The starting design was a 77-residue minibinder directed at a DUF1573 domain-containing protein from Flavobacterium. It lay across the target's strands, pairing one of its own with an exposed edge. Every structure and binding effect described here was predicted by computation rather than measured.

Target sequence: MKHKIILGLFVITTMSCNRSKSEYATLKTEKTFDFGTISIHDTVNHVFEVKNTSDKKLEISQIGTSCGCTGAIISDSIVSKNESAKIKVQFIPKKDQVGQINNSIVIEANTNPPFTTIYIKGTVKE

Starting binder sequence: DNSFSVELHWFEDEEGNRIYYAPVRVGGLTLRFFRFEPEEALRAGREVREALAKAPPSERRRLLRELMRKHGVSLLQ

Computed backbone of the complex, before any changes:
């Protein structure tokens, strides 16, 4: 007696876009963290993951922020294929920053274009 | 007098915002202090350039690190 076994194993082979071997790396990261609404007395902390999506080593040369009120520290400056660096961001509001916040963090790397911008956004209340 | 002039550069990000910077060369490195406002970028670039020019050579590396922290810049080395 033969029994039918229905195996619901879902195997999807997605064909990724095949990347040419260029002199530039590529990266993927969360673009914006919205911290919502905070008090002027609060501190925002967030970690962005920056993934190397290319076959070339991702080389990060500089991280800059649009305001001294926002600091950024990166875990690794050279990122192998499919690995990630972590950018730890801290925003401490100043007294004159009640209102809408849009702070940029710029990642300079061996990418084309060489500048990738990510954001911390939200509202600061008294 | 052009002794304190700095070049203003900018790029447009993926959201259409202009990000301004005034590059400062330190040794073989180019530092970029990014701002949403052109006058703030010029001020940051000018401050760093002037402070380093005034500092004794023996203090420039320490002063540079302080200025980078003040302006939210991390060099990765």
């Amino acid at each position: 007696m033969k029994h039918k076994i229905i195996l619901g194993l879902f195997v999807i082979t997605t064909m990724s876009c095949n990347r040419s071997k260029s002199e530039y790396a590529t990266l993927k990261t969360e673009k914006t963290f919205d911290f919502g609404t905070i008090s002027i007395h609060d501190t925002v902390n967030h970690v962005f993951e920056v993934k190397n999506t290319s076959d070339k080593k991702l080389e990060i040369s500089q991280i800059g922020t649009s305001c001294g009120c926002t600091g950024a520290i990166i875990s690794d400056s050279i990122v192998s294929k499919n690995e990630s660096a972590k950018i730890k961001v801290q925003f401490i509001p100043k007294k004159d920053q009640v209102g809408q916040i849009n702070n940029s963090i710029v990642i300079e790397a061996n990418t084309n274009p060489p500048f990738t911008t990510i954001y911390i956004k939200g509202t600061v209340k008294e | 007098d052009n002794s304190f002039s700095v070049e203003l550069h900018w790029f447009e990000d993926e959201e259409g915002n202009r990000i301004y910077y005034a590059p400062v060369r330190v040794g073989g490195l180019t530092l970029r202090f990014f701002r949403f406002e052109p006058e703030e970028a010029l001020r940051a670039g000018r401050e760093v350039r002037e402070a380093l020019a005034k500092a004794p050579p023996s203090e420039r590396r320490r002063l540079l690190r302080e200025l980078m922290r003040k302006h939210g810049v991390s060099l990765l080395q």

The binder's Phe11, Tyr21 and Phe34 gathered around the target's Phe115, while its Gly72, Ser74 and Leu76 made backbone hydrogen bonds along the target stretch from Ser61 to Thr65. Each mutant was built on and compared with the reference, the best design up to that point.

## Mutant 1: positions 14 and 15

The binder received methionines in place of Glu14 and Glu15, which had formed salt bridges with the target's Lys31 and Lys121, respectively; Glu15 also lay against the target's Tyr119. The pair was expected to leave affinity essentially intact. Both bridges disappeared, though Met15 still reached Tyr119. These loop charges probably contributed little, as is common where water competes for them.

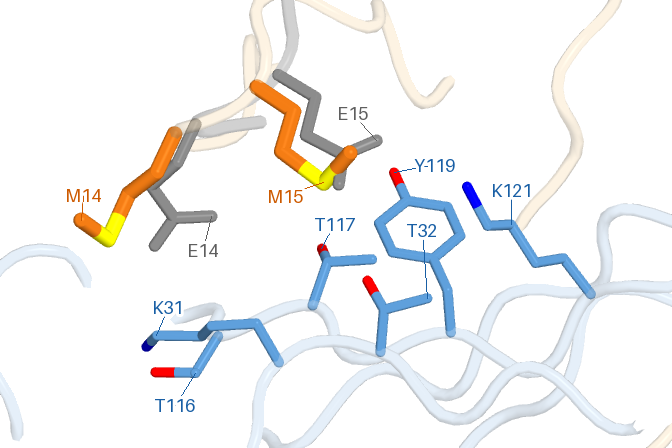
Methionines in place of binder Glu14 and Glu15 near target Lys31, Tyr119 and Lys121, with old side chains gray, new ones orange and target residues blue. Here and below, any dashes link polar atoms that lie close in one sampled model; some don't hold up in repeat predictions, and the text doesn't count them.

## Mutant 2: positions 13 and 21

Tyrosine went in place of the binder's Asp13, which hydrogen-bonded to target Tyr119, and arginine in place of Tyr21, which rested on target Phe115. Following these mutations, predicted binding was greatly reduced. No reliable binding arrangement emerged, so neither the added bulk nor the charge beside Phe115 could be singled out.

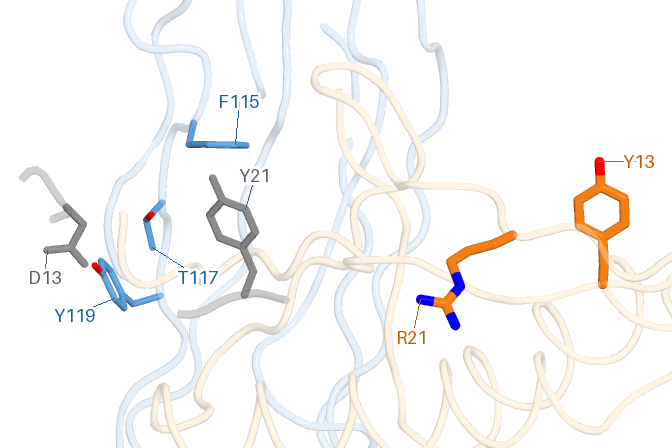
Tyrosine and arginine in place of binder Asp13 and Tyr21, overlaid on the reference pose beside target Phe115, Thr117 and Tyr119.

## Mutant 3: position 35

The binder's Arg35 grazed the target's Thr65 and Ser66. With glutamine in its place, computed affinity held roughly steady. Gln35 also only brushed Ser66, suggesting that the positive charge was dispensable.

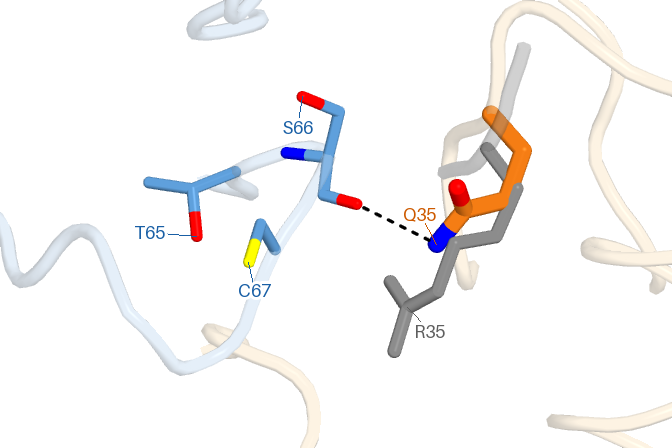
Glutamine in place of binder Arg35, near target Thr65, Ser66 and Cys67.

## Mutant 4: position 36

The binder's Phe36 lay against the target's Ser66, Asn102 and Ser104. Glutamine in its place was expected to raise affinity greatly. Gln36 hydrogen-bonded to the backbone of Asn102, while binder Glu15 slipped off target Tyr119. An amide probably suited this polar patch better than a ring that covered polar groups without offering them a partner. This mutant became the reference.

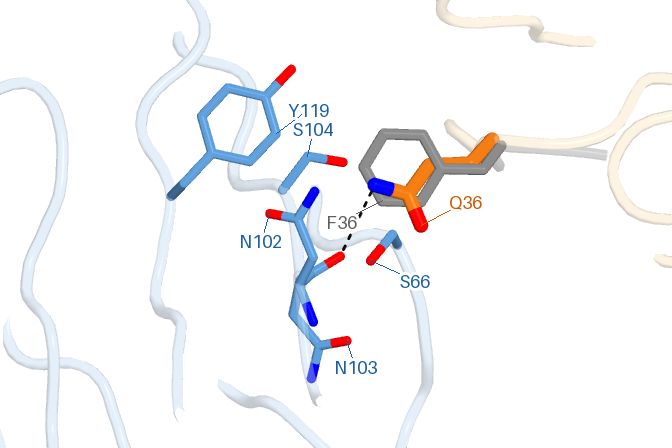
Glutamine in place of binder Phe36, among target Ser66, Asn102 and Ser104.

## Mutant 5: positions 12 and 76

Tryptophan went in place of the binder's Glu12, which had no lasting target contact, and asparagine in place of Leu76, which touched target Ile60 through Ile63, Ile74 and Ser77. Following these mutations, modelled binding was reduced. Trp12 found no partner, and Asn76 kept only its contact with Ser77, losing the backbone bond to Ser61. Stripping a hydrophobic side chain from the isoleucines was the likelier cause, though it was not tested alone.

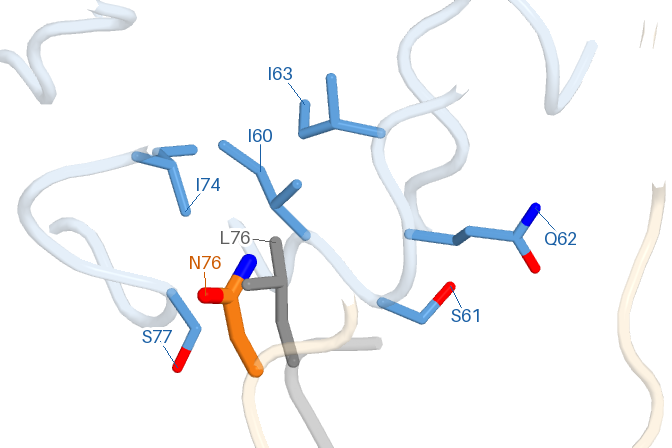
Asparagine in place of binder Leu76, near target Ile60, Ser61, Ile74 and Ser77.

## Mutant 6: position 77

The binder's terminal Gln77 touched target Ser61 and hydrogen-bonded to the backbone of Ile60. With tyrosine in its place, predicted affinity hardly moved. Tyr77 merely skimmed target Ser77, so the original contacts at this chain end seemed expendable.

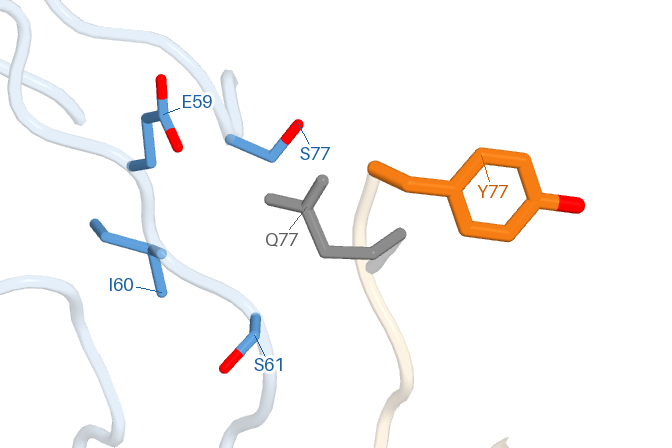
Tyrosine in place of binder Gln77, near target Ile60, Ser61 and Ser77.

## Mutant 7: position 7

The binder's Glu7 formed a salt bridge with target Lys2. Glutamine in its place was expected to leave affinity about the same. Gln7 made no persistent contact, again suggesting that a peripheral ion pair was worth little.

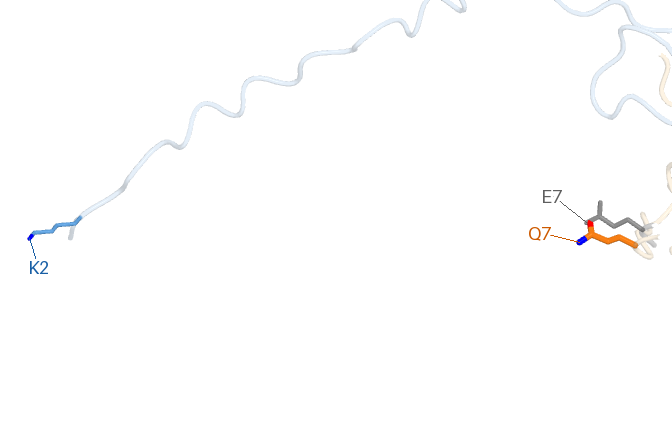
Glutamine in place of binder Glu7, with target Lys2.

## Mutant 8: positions 9 and 36

Arginine went in place of the binder's His9, which leaned on target Lys2, and phenylalanine in place of Gln36, which bonded to target Asn102. Following these mutations, computed binding was sharply reduced. Arg9 had no stable contact, and Phe36 lay on the target's Ser66, Ser104 and Tyr119 without the hydrogen bond. This agreed with mutant 4, although Arg9 might have shared the cost.

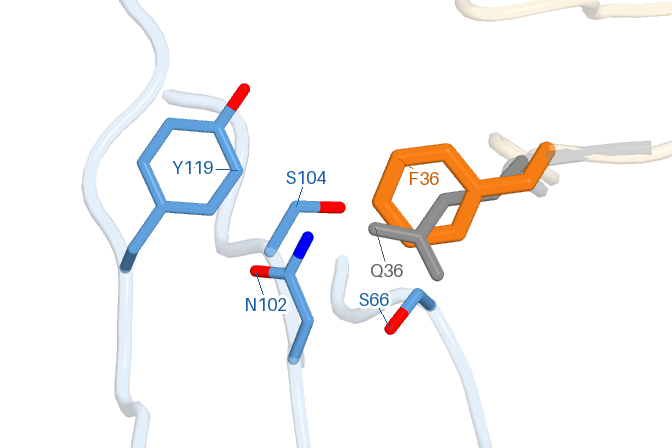
Phenylalanine in place of binder Gln36, among target Ser66, Asn102, Ser104 and Tyr119.

## Mutant 9: positions 9 and 11

The binder's His9 touched target Lys2, and its Phe11 touched target Ile5, Val106 and Phe115. With tyrosine in place of His9 and valine in place of Phe11, modelled affinity fell steeply. Tyr9 made no lasting contact and Val11 reached only Phe115, though binder Ile19 now met Val106. Valine may have underfilled the hydrophobic cluster, but both mutants lacking His9 fared badly, leaving the cause unresolved.

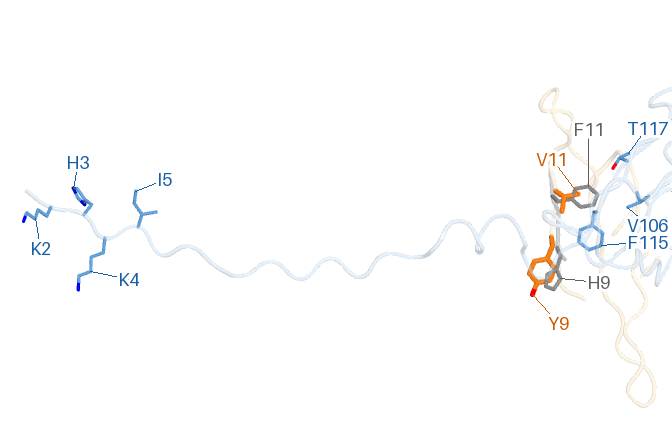
Tyrosine and valine in place of binder His9 and Phe11, near target Lys2, Ile5, Val106 and Phe115.

## Mutant 10: position 72

The binder's Gly72 hydrogen-bonded through its backbone to target Thr65. Leucine in its place was expected to lower affinity. Leu72 touched the target's Cys67 and Gly68, but the Thr65 bonds vanished, as did binder Arg35's hold on target Ser66. Glycine's small size and conformational freedom probably allowed the two backbones to meet.

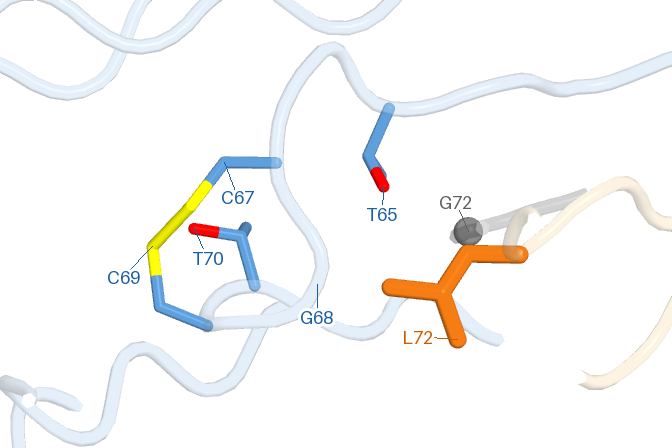
Leucine in place of binder Gly72, beside target Thr65, Cys67 and Gly68.

## Mutant 11: positions 35 and 74

Lysine went in place of the binder's Arg35, by now bonded to the backbone of target Ser66, and valine in place of Ser74, whose backbone paired with target Ile63. Following these mutations, predicted binding was enhanced. Both bonds survived, and new ones joined binder Gln36 to target Ser66 and the backbones of binder Lys70 and target Gly68. Valine's preference for strands may have steadied the pairing, but neither mutation was isolated. Both passed into the new reference.

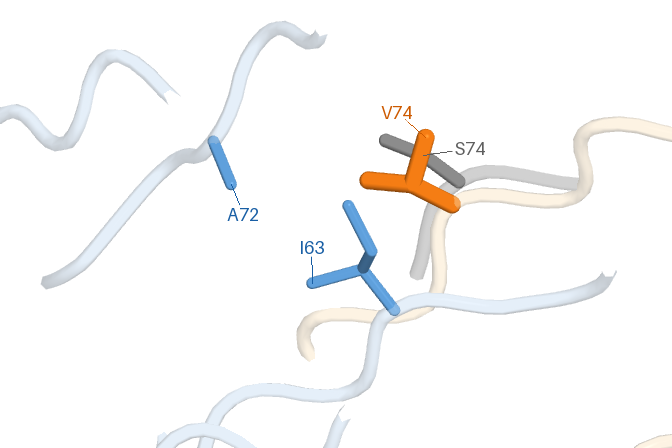
Valine in place of binder Ser74, near target Ile63 and Ala72.

## Mutant 12: position 69

The binder's helical Arg69 scarcely reached target Gly68. With tyrosine in its place, computed affinity stayed about level. Tyr69 was just as marginal, so the position probably lay outside the working interface.

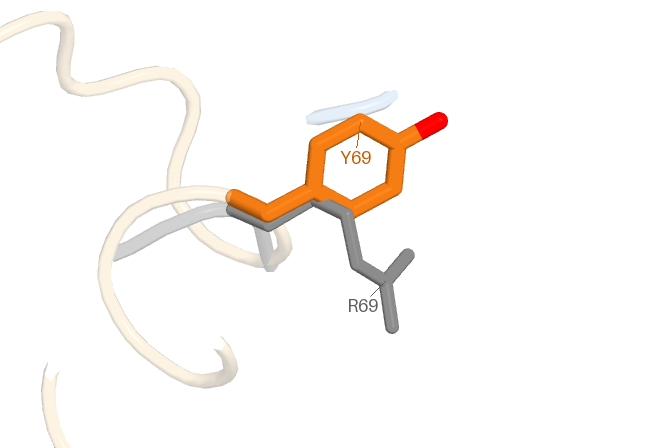
Tyrosine in place of binder Arg69, with no target residue close enough to draw.

## Mutant 13: positions 35 and 77

The binder received threonine in place of Lys35, which bonded to target Ser66, and glutamate in place of Gln77, which now only grazed target Ser61. The pair was expected to lower affinity. Neither new residue made firm contact, and binder Gln36 also let go of Ser66. The short, branched threonine may have unsettled this loop, although glutamate's charge could not be excluded.

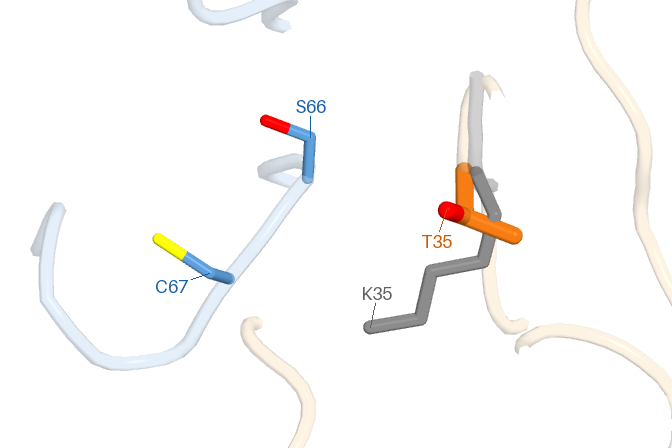
Threonine in place of binder Lys35, near target Ser66 and Cys67.

## Mutant 14: position 15

The binder's Glu15 now only skimmed target Thr32. With aspartate in its place, modelled binding was essentially unaltered. Asp15 made no steady contact, and binder Asn17 lost a hydrogen bond to target Tyr119. As in mutant 1, this loop appeared tolerant.

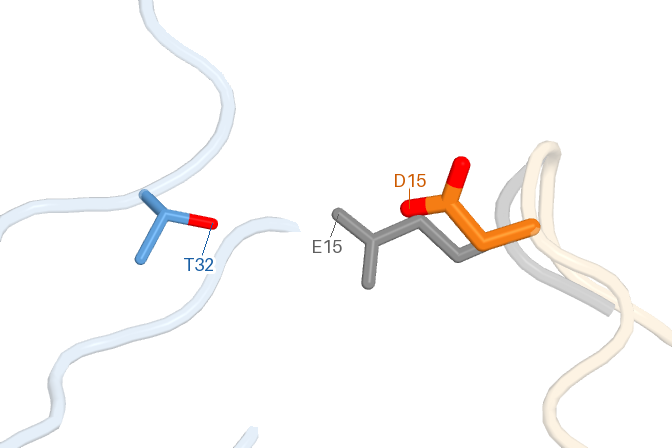
Aspartate in place of binder Glu15, with target Thr32.

## Mutant 15: position 74

The binder's Val74 engaged the target only through backbone pairing with Ile63. With tryptophan in its place, predicted affinity rose. Trp74 kept that pairing, spread over the target's Thr65, Gly68, Thr70, Gly71 and Ala72, and hydrogen-bonded to Thr65 and the Thr70 backbone. Binder Leu75 also took over Leu76's contacts with target Ile60 and Ser61. The small target residues probably left room for a broad ring with its own hydrogen-bond donor. This mutant became the reference.

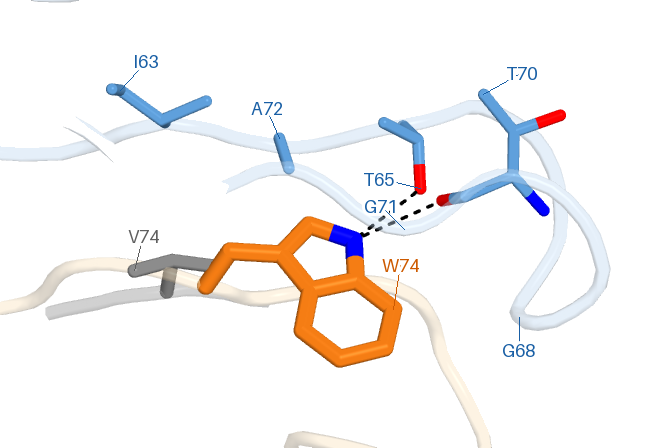
Tryptophan in place of binder Val74, against target Ile63, Thr65, Thr70, Gly71 and Ala72.

## Mutant 16: position 32

The binder's Arg32 formed a salt bridge with target Glu108, lay on Phe115 and bonded through its backbone to Gln62. Asparagine in its place was expected to lower affinity. Asn32 kept the backbone bond and hydrogen-bonded to Glu108 but missed Phe115, and binder Trp74 lost some packing. Arginine apparently supplied both charge and reach.

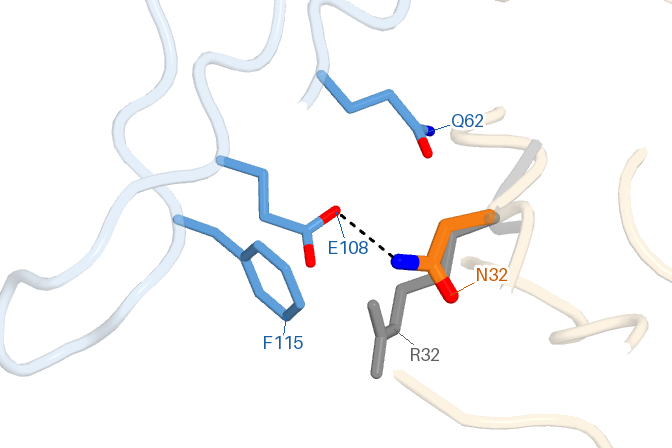
Asparagine in place of binder Arg32, near target Gln62, Glu108 and Phe115.

## Mutant 17: positions 34 and 75

Leucine went in place of the binder's Phe34, which sat on target Val106 and Phe115, and isoleucine in place of Leu75, which lined target Ile60 through Ile63 and Ile74. Following these mutations, computed binding was greatly reduced. The complex could not be modelled with confidence. Both sites stayed hydrophobic, so shape probably mattered at one or both.

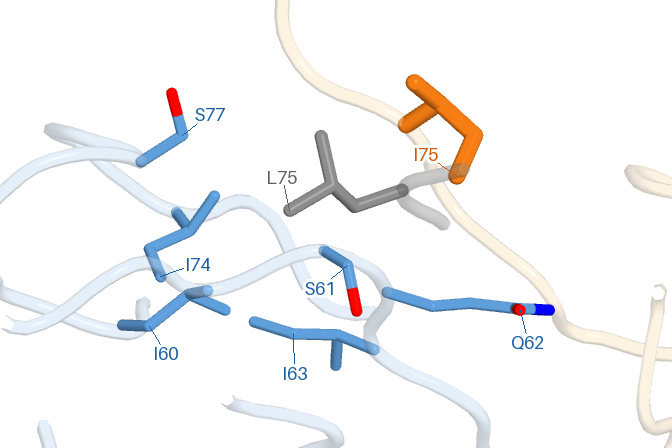
Isoleucine in place of binder Leu75, with target Ile60 through Ile63, Ile74 and Ser77.

## Mutant 18: position 34

The binder's Phe34, resting on target Val106 and Phe115, was next changed alone. With isoleucine in its place, predicted affinity fell steeply. Ile34 touched the target's Gly64, Thr65, Ser66 and Val106 but left Phe115, and binder Lys35 and Gln36 lost their bonds to Ser66. The aromatic ring probably both engaged Phe115 and positioned the loop.

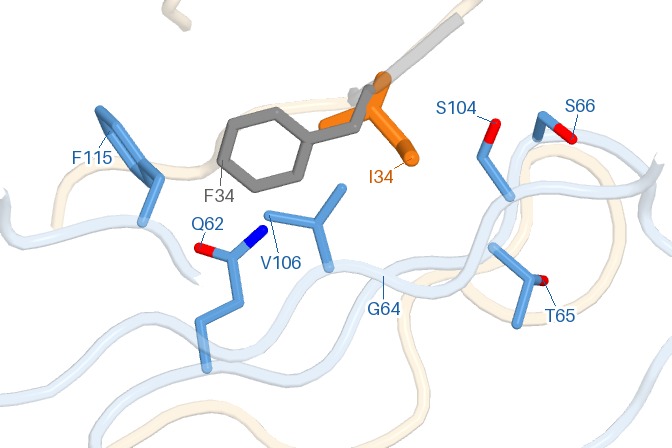
Isoleucine in place of binder Phe34, among target Gly64, Ser66, Val106 and Phe115.

## Mutant 19: position 10

The binder's Trp10 had no persistent target contact. Phenylalanine in its place was expected to leave affinity largely intact. Phe10 likewise stayed clear of the target, and either ring seemed to serve.

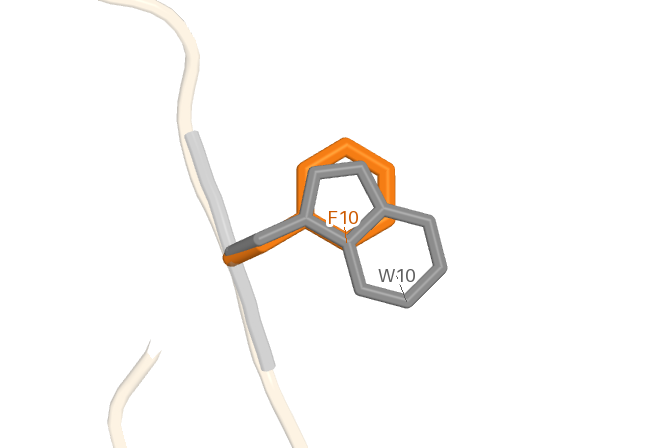
Phenylalanine in place of binder Trp10, with no target residue close enough to draw.

## The final design

Mutant 15 was the best overall, carrying lysine in place of Arg35, glutamine in place of Phe36 and tryptophan in place of Ser74. Its interface was modelled with confidence, and its predicted binding far surpassed that of the starting design.

Final binder sequence: DNSFSVELHWFEDEEGNRIYYAPVRVGGLTLRFFKQEPEEALRAGREVREALAKAPPSERRRLLRELMRKHGVWLLQ

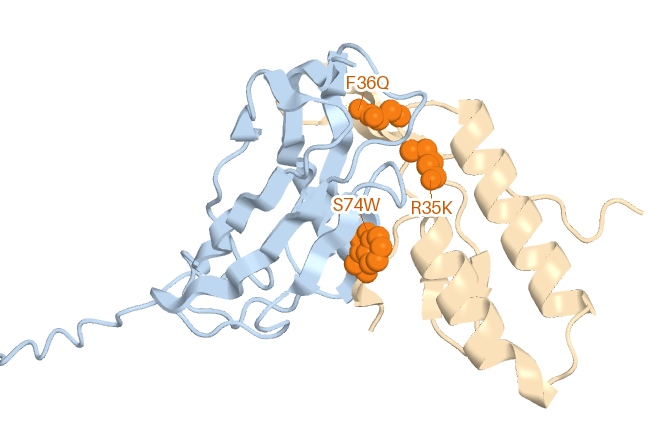
The final complex, with the target pale blue, the binder pale orange and side chains that differ from the start as orange spheres.

The predictions favored a binder that met the target's Val106 and Phe115 with aromatic rings, most clearly Phe34, with less direct support for Phe11 and Tyr21. Beside them they favored arginine at binder position 32, spanning target Glu108 and Phe115. The polar patch at target Ser66, Asn102 and Ser104 was best served by glutamine at 36, next to a long polar residue at 35. Along the target's strand edge, they favored glycine at binder position 72, tryptophan at 74 and, more tentatively, leucines at 75 and 76.

The changes to avoid were an aliphatic side chain at 34, a phenyl ring on the polar patch, bulk at 72 and a short neutral residue at 32. Binder positions 7, 10, 14, 15, 69 and 77 tolerated substitution but offered no predicted gain.